Side-chain substitutions in a minibinder against an EFTu/EF1A C-terminal domain protein

A surface that mixes exposed hydrophobic groups with charges of both signs is awkward to bind, because a partner must cover the oily parts without cutting polar groups off from water and leaving them unpaired. This is the problem posed by a site on the translation elongation factor EFTu/EF1A C-terminal domain-containing protein from Pseudomonadota, the target of a 63-residue minibinder. All structures and changes in affinity described here are computed, and none has been measured.

Target sequence: MKPDAIINVRFLTTAEGGRNTAVEGQFYACPLFIDNEGFDCRLLLDGRHLELGHACEVAVKFLYRELALPKLAIGKEVLLWEGRTVATGQVVKIGGN

Starting binder sequence: SPSLERVYRTIVRLLKKKGLEEELAAFIALYEALIKAGMSSEEIIDLLYRFVEEVKEKEEANQ

A model of the two together, with the target as the first chain:
């Protein structure tokens, strides 16, 4: 599977107002926000457990990449959302190459 | 599920904007069937992503 982007992301701790549990499994679906505009996406976890508070790189697939790609730039700040901000990060790589 | 509802609405809006009426009708029927079957939000989201990919592939083949 070819991702649309790679992000370096840190899920907020519960004390910071983030999730109560880490994300894990094959994927995690949520809106990704850039410049206050939301884009549905999935983080491709490949069975990983992403600990709260720890930064890691993760592949991203957008529901409709053609809408999201014009907003992406290396180093661009991103937020992940579940009715509140649950993670912060930045774009590391755009495209599958 | 907020993520599932958001994905659903995004796809409806996308298909309407593109004028893909047959695909829109098929999408709505698919979504309702999956909800009635009691599938988890994660399973439904995965299938909805696959539906969008199939639509995109058909559009590319017709260009």
């Amino acid at each position: 599977m070819k991702p649309d982007a790679i992000i370096n992301v840190r899920f907020l701790t519960t004390a910071e107002g983030g999730r109560n549990t880490a994300v894990e499994g094959q994927f995690y679906a949520c809106p990704l926000f850039i410049d206050n505009e939301g884009f549905d996406c999935r983080l491709l976890l490949d069975g990983r457990h992403l600990e709260l508070g720890h930064a890691c790189e993760v592949a991203v697939k957008f529901l409709y990449r053609e809408l999201a790609l014009p907003k992406l730039a290396i180093g661009k700040e991103v937020l992940l959302w579940e009715g509140r901000t649950v993670a912060t990060g930045q774009v590391v790589k755009i495209g599958g190459n | 599920s907020p993520s599932l509802e958001r994905v659903y609405r995004t796809i409806v809006r996308l298909l309407k904007k593109k004028g893909l009426e047959e695909e829109l009708a098929a999408f709505i029927a698919l979504y309702e069937a999956l909800i009635k079957a009691g599938m988890s939000s994660e399973e439904i989201i995965d299938l909805l992503y696959r539906f969008v990919e199939e639509v995109k592939e058909k559009e590319e083949a017709n260009q």

On the binder's first helix, Ser3 hydrogen-bonds to the backbone of target Ala29, Arg6 rests on target Pro31, and Thr10 hydrogen-bonds to target Asp40. Binder Thr10, Ile11 and Leu14 cover the target's loop residues Leu63 and Tyr64, as do Tyr49 and Val52 from the third helix. Binder Asp46 and Lys56 form salt bridges with target Arg42 and Glu66, respectively. Each candidate carries substitutions in the binder and is compared with the parent sequence, the best design up to that point.

L47E leaves predicted affinity about the same. Neither leucine nor glutamate makes a lasting contact with the target from this third-helix position, which probably explains the tolerance. Binder Ile45 gains a contact with target Phe27 to no evident benefit, and the parent sequence is kept.

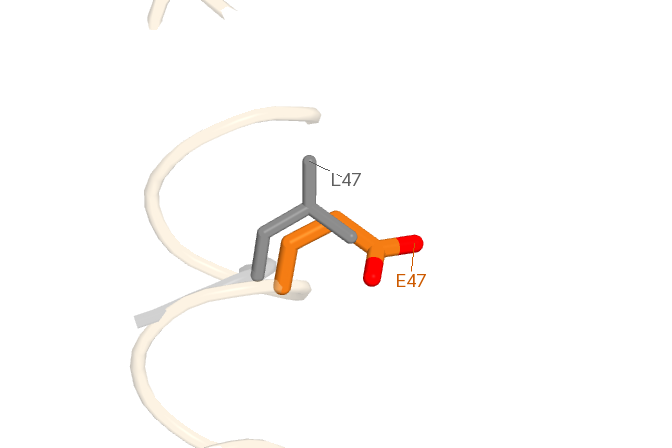
L47E, with the old side chain in gray and the new in orange; target residues, blue in close-ups, are too distant to appear here. Throughout, dashed lines are the polar contacts of just the one model drawn; a bond that most other predictions lack is treated as absent in the text.

With R6E+V52F, predicted affinity is lower. In the parent sequence, binder Arg6 lies against target Pro31 and binder Val52 against target Leu63 and Tyr64. The candidate cannot be placed reliably on the target, and either the charge reversal or the bulky ring could be responsible.

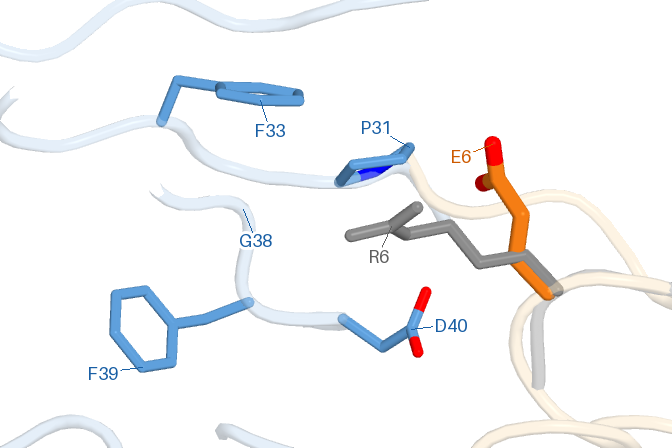
R6E overlaid on the parent's pose, near target Pro31, Phe33, Gly38, Phe39 and Asp40.

Y49R gives a far lower predicted affinity. The binder's tyrosine lies against target Arg42, Phe62 and Leu63, and no dependable complex emerges with arginine. The likely costs are the loss of a broad aromatic face and the arrival of a positive charge beside target Arg42.

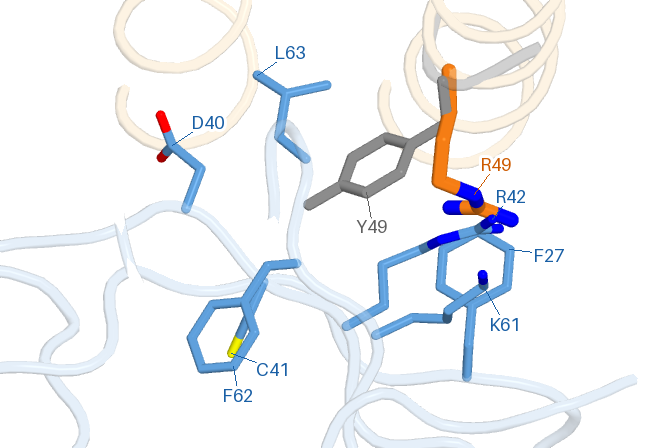
Y49R overlaid on the parent's pose, with target Arg42, Phe62 and Leu63.

Predicted affinity is also far lower for R6Y+I45F, whose binding geometry is uncertain. One ring replaces the binder arginine beside target Pro31, and another replaces an isoleucine that only grazes target Ala29 and Arg42. Crowding is plausible, but the two effects cannot be separated.

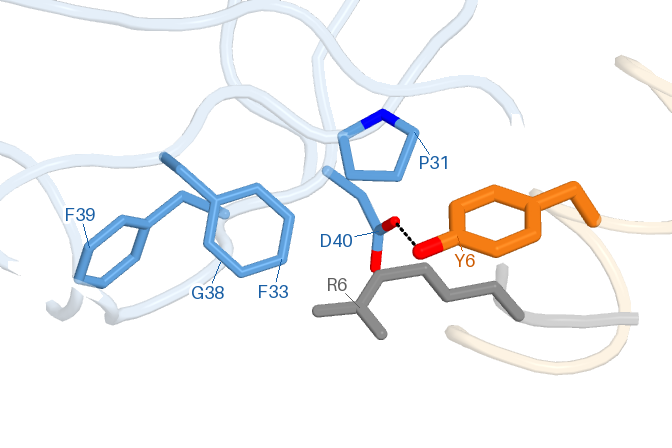
R6Y beside target Pro31, Phe33, Gly38 and Asp40.

V7R lowers predicted affinity sharply. Binder Val7, on the first helix, sits just within reach of target Asp40 and Leu63. An arginine might in principle pair with that aspartate, yet no convincing bound arrangement results. The space may be too confined for a long, charged side chain.

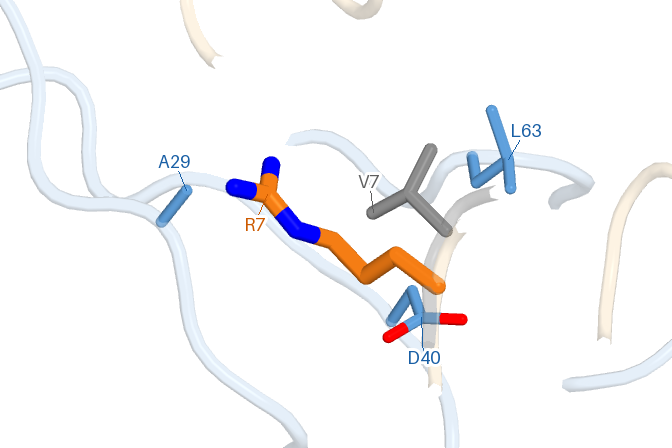
V7R overlaid on the parent's pose, with target Ala29, Asp40 and Leu63.

For S3L, predicted affinity is essentially unchanged. The binder gives up serine's hydrogen bond to the backbone of target Ala29 and gains a nonpolar contact with the same residue. The exchange appears to be even, and leucine is not carried forward.

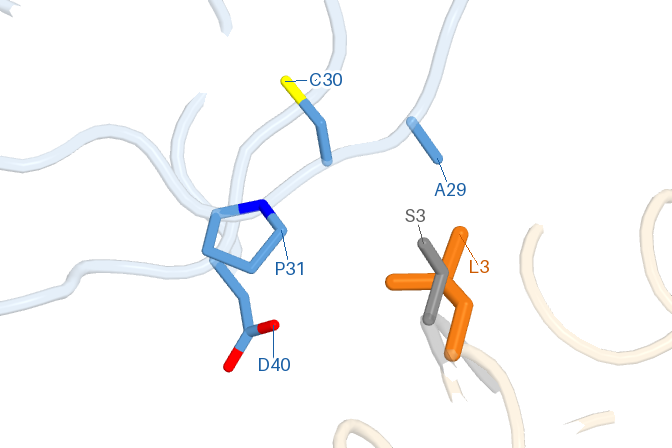
S3L near target Ala29, Cys30, Pro31 and Asp40.

D46P has a much lower predicted affinity and no well-defined placement. It removes the binder's salt bridge to target Arg42. Proline also lacks the amide hydrogen needed for helical hydrogen bonding, so distortion of the third helix may matter as much as the missing charge.

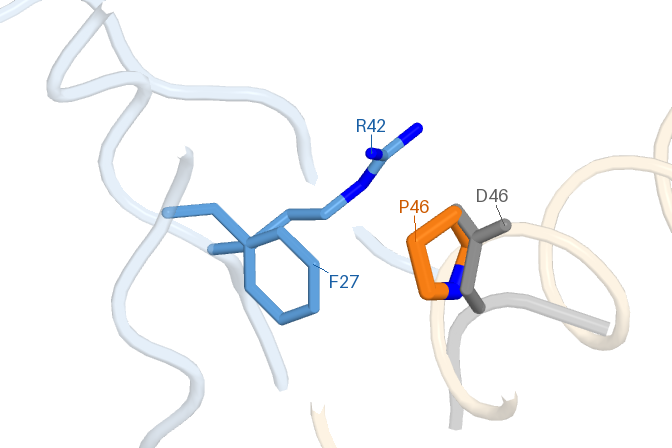
D46P with target Phe27 and Arg42.

The candidate R6L+V52E comes out far lower in predicted affinity, and its contacts cannot be assigned with confidence. It takes a positive charge off the binder's first helix and puts a carboxylate where valine met target Leu63 and Tyr64. Burying an acid against those side chains could be costly, although neither substitution is tested alone.

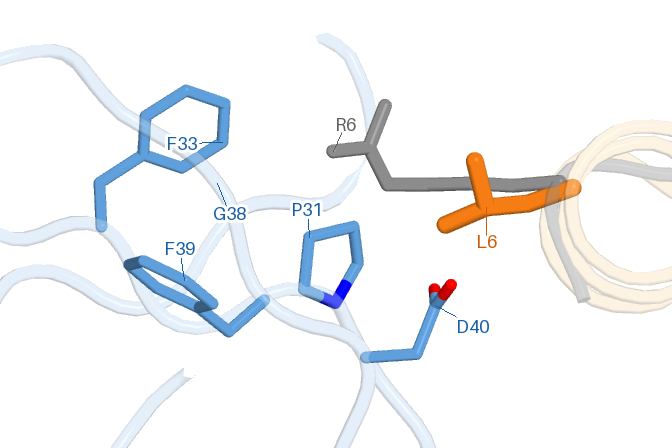
R6L overlaid on the parent's pose, near target Pro31, Phe33 and Asp40.

I45A makes predicted affinity far lower, leaving no trustworthy model of the complex. The faint contacts of binder Ile45 with target Ala29 and Arg42 do not explain so large a loss. Its bulk may instead help hold the binder's helices in position.

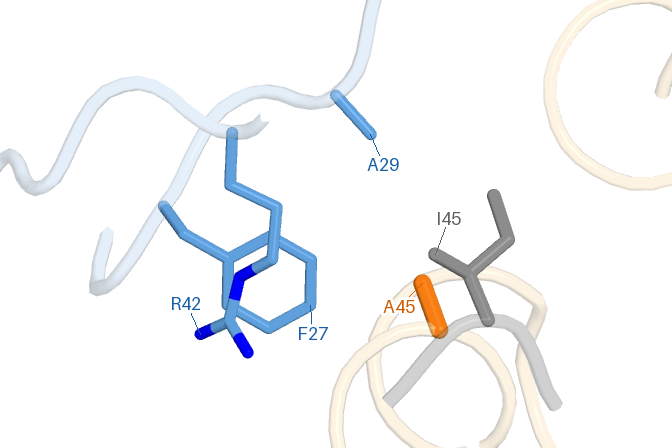
I45A with target Phe27, Ala29 and Arg42.

With Y49E, predicted affinity is again far lower, and the binding mode is unresolved. Glutamate might seem a good partner for target Arg42, but it cannot reproduce the ring's packing against that residue, Phe62 and Leu63. Since both charges fare badly here, the missing ring is the simpler explanation.

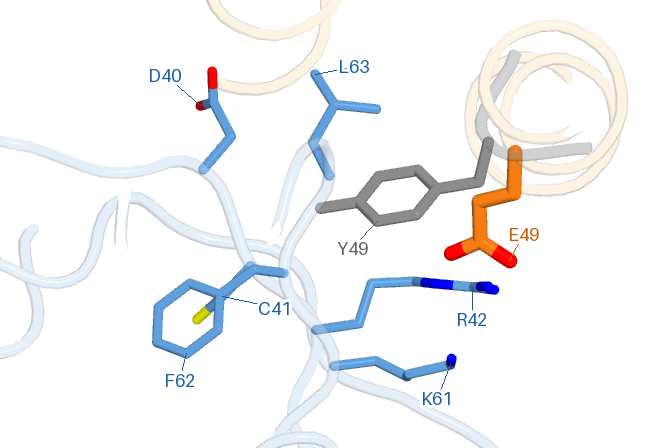
Y49E overlaid on the parent's pose, with target Arg42, Lys61, Phe62 and Leu63.

S3I raises predicted affinity. Isoleucine replaces serine's hydrogen bond with packing against both Ala29 and Cys30 of the target, while binder Val52 loses touch with target Tyr64. Leucine reached only Ala29, so the shape of the hydrophobic side chain seems to matter. This candidate becomes the parent sequence.

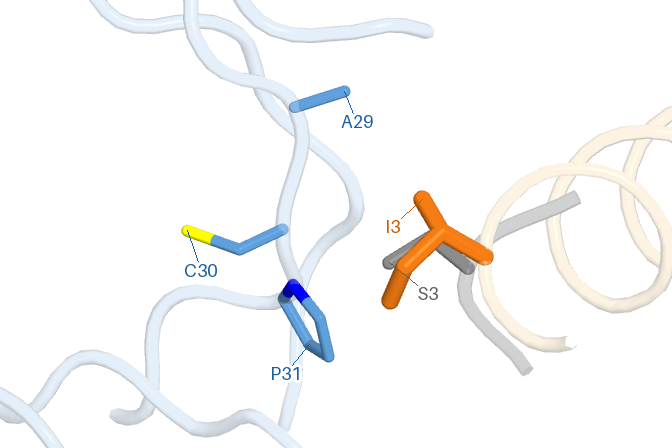
S3I beside target Ala29, Cys30 and Pro31.

Predicted affinity is higher again with V7I+K17E. Binder Val7 touches target Leu63 in the parent sequence, and the slightly larger isoleucine reaches target Asp40 as well. Binder position 17, farther along the first helix, has no persistent target contact as either lysine or glutamate. Better filling and altered charge could each contribute, and both substitutions are carried forward.

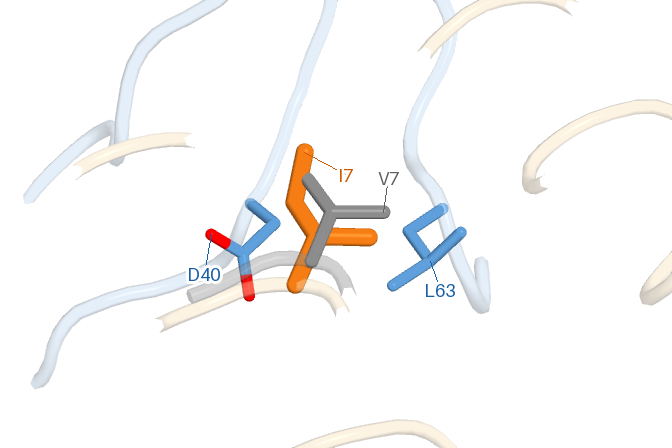
V7I with target Asp40 and Leu63.

R6Y+I11F yields a far lower predicted affinity. Binder Tyr6 keeps arginine's hydrogen bond to the backbone of target Gly38 and spreads onto target Phe33 and Trp81, while binder Pro2 gains contacts with target Trp81, Glu82 and Gly83. However, the salt bridge that Arg6 makes with target Asp40 in this parent is gone. Binder Phe11 still meets target Leu63, but binder Ile7 and Thr10 lose it, and Ile7 also leaves Asp40. The added surface apparently cannot repay these losses, whichever substitution is chiefly responsible.

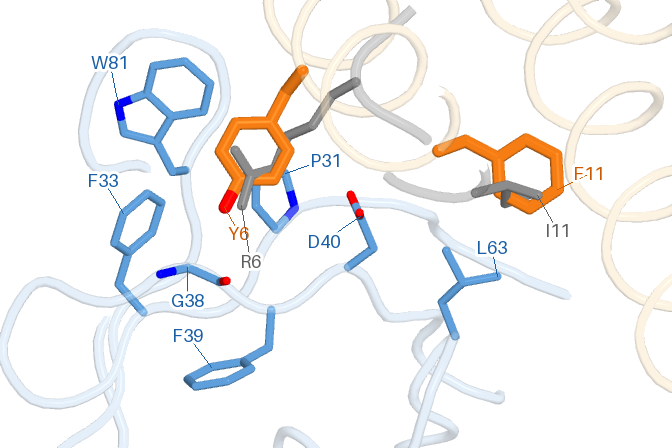
R6Y+I11F among target Pro31, Phe33, Gly38, Asp40, Leu63 and Trp81.

Y49V lowers predicted affinity greatly, and no reliable complex is found. In this parent, binder Tyr49 hydrogen-bonds to the backbone of target Cys41 and lies against Cys41, Arg42, Phe62 and Leu63. Valine lacks both the reach and the hydroxyl, which suggests that hydrophobicity alone is insufficient here.

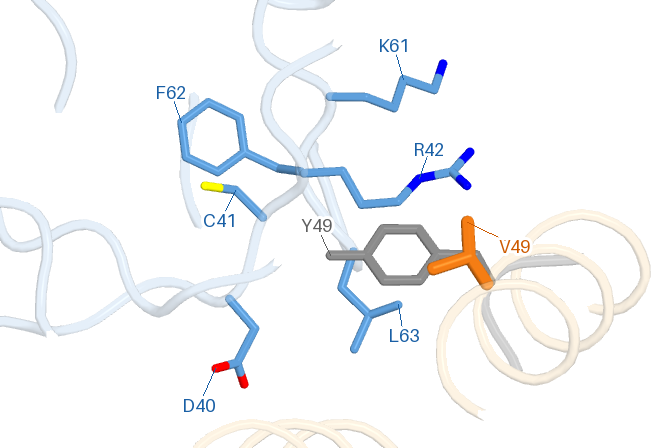
Y49V with target Cys41, Arg42, Phe62 and Leu63.

For R6E+I7W, predicted affinity is far lower and the binder's placement is uncertain. Glutamate would face target Asp40 with a like charge where arginine made a salt bridge. Tryptophan would have to fit the space that isoleucine fills against target Asp40 and Leu63. Repulsion, crowding or both could account for the result.

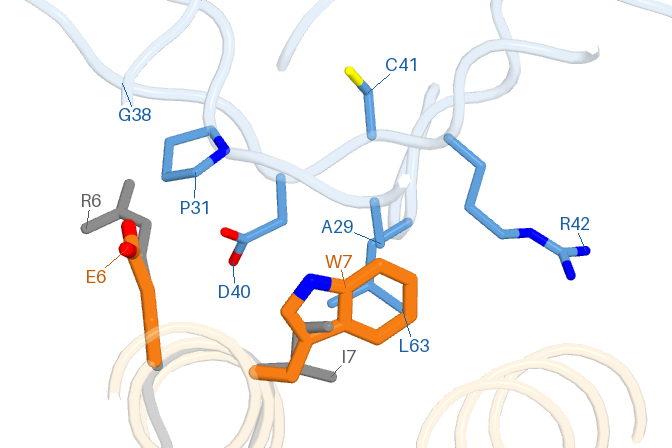
R6E+I7W near target Pro31, Gly38, Asp40 and Leu63.

K56Y gives a far higher predicted affinity. On the binder's third helix, lysine lay against target Tyr64 and paired with target Glu66. Tyrosine instead lies along target Arg65 and Glu66, hydrogen-bonding to the backbone of the former and to the latter. Binder Thr10, Arg13 and Glu17 newly engage target Tyr64, although the hydrogen bonds from binder Arg6 to target Gly38 and from Thr10 to target Asp40 disappear, as does binder Ile7's contact with Asp40. The binder seems to settle toward the Tyr64 end of the site, and this candidate is the new parent sequence.

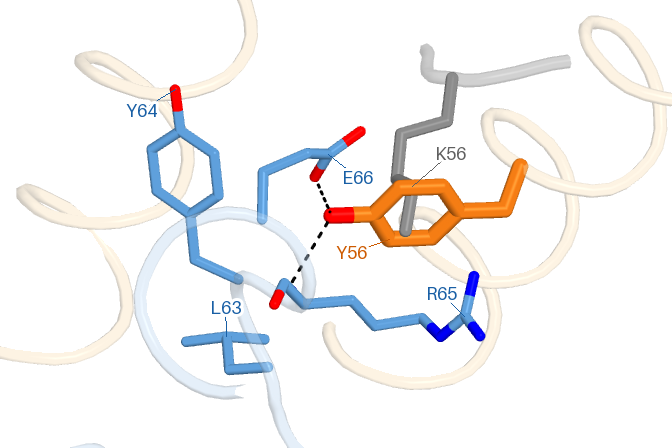
K56Y with target Leu63, Tyr64, Arg65 and Glu66.

Y56E sends predicted affinity far lower. Glutamate hydrogen-bonds to the backbone of target Arg65 and Glu66, but brings its charge close to the Glu66 carboxylate. Binder Thr10, Arg13 and Glu17 lose their new interactions with target Tyr64. Binder Lys18 reaches that ring and Thr10 regains its bond to target Asp40, apparently without making up the difference.

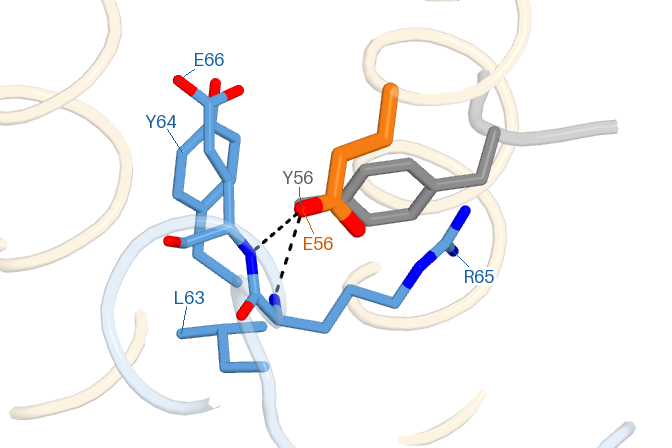
Y56E beside target Leu63, Tyr64, Arg65 and Glu66.

Predicted affinity is far lower for Y56Q too. Glutamine bonds to the backbone of target Leu63 and Arg65 and touches Tyr64, yet the same first-helix interactions with Tyr64 are lost. Because glutamine is neutral, repulsion cannot explain both this result and the previous one. The tyrosine ring, with the arrangement it supports, is the more likely requirement.

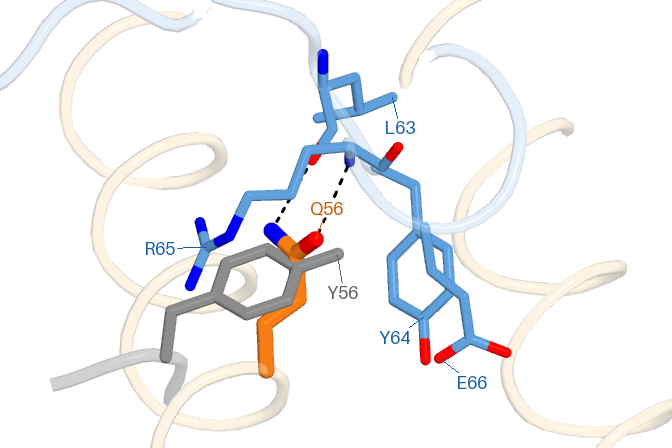
Y56Q near target Leu63, Tyr64, Arg65 and Glu66.

E17K, which restores the starting residue, lowers predicted affinity. Binder Glu17 lies against target Tyr64 and hydrogen-bonds to it, whereas lysine only brushes it, and binder Arg13 loses its contact with the ring. A carboxylate is a good acceptor for a phenolic hydroxyl, which may explain the preference. This isolates a benefit of Glu17 in the present parent, though not its share in the earlier paired gain.

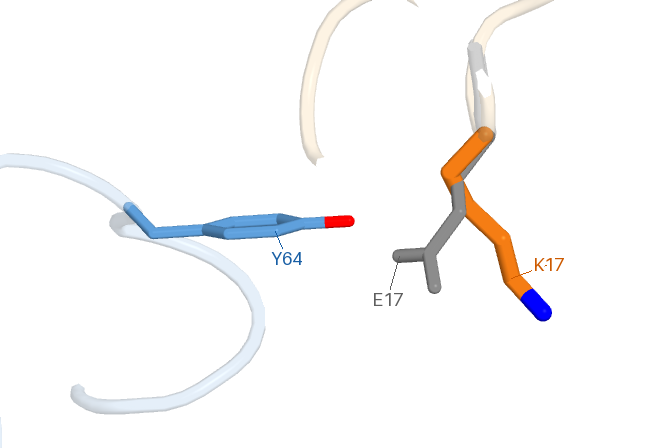
E17K with target Tyr64.

The best design overall is S3I+V7I+K17E+K56Y, with a confidently modelled interface and a predicted affinity far higher than that of the start.

Final binder sequence: SPILERIYRTIVRLLKEKGLEEELAAFIALYEALIKAGMSSEEIIDLLYRFVEEVYEKEEANQ

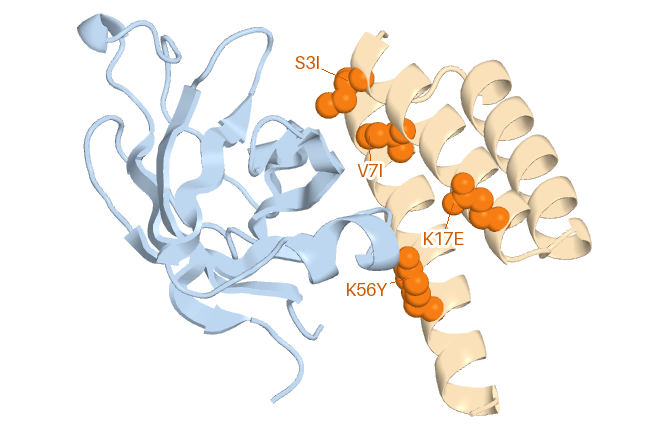
The final complex, with the target in pale blue, the binder in pale orange and the side chains that differ from the start as orange spheres.

The predictions favor a binder that surrounds the target's Leu63 and Tyr64 loop. Binder Ile7, Thr10, Ile11, Tyr49 and Val52 gather around the leucine, while Thr10, Arg13, Leu14 and the hydrogen-bonding Glu17 meet the tyrosine. The clearest preferences are for tyrosine at binder positions 49 and 56, where each combines aromatic packing with a hydrogen bond to the target backbone. Complementary charges flank this core, with binder Arg6, Asp46 and Lys18 paired to target Asp40, Arg42 and Glu66, respectively. Isoleucine is favored at binder positions 3 and 45, although neither makes a steady target contact in the final model.

The predictions disfavor replacing either interface tyrosine with the nonaromatic residues tried, as well as arginine at binder position 7, lysine at 17, alanine at 45 and proline at 46. Every candidate lacking binder Arg6 has lower predicted affinity, though each also carries a second substitution. Extra bulk at the rim appears to be a poor trade when it comes with the loss of a salt bridge and of packing around target Leu63.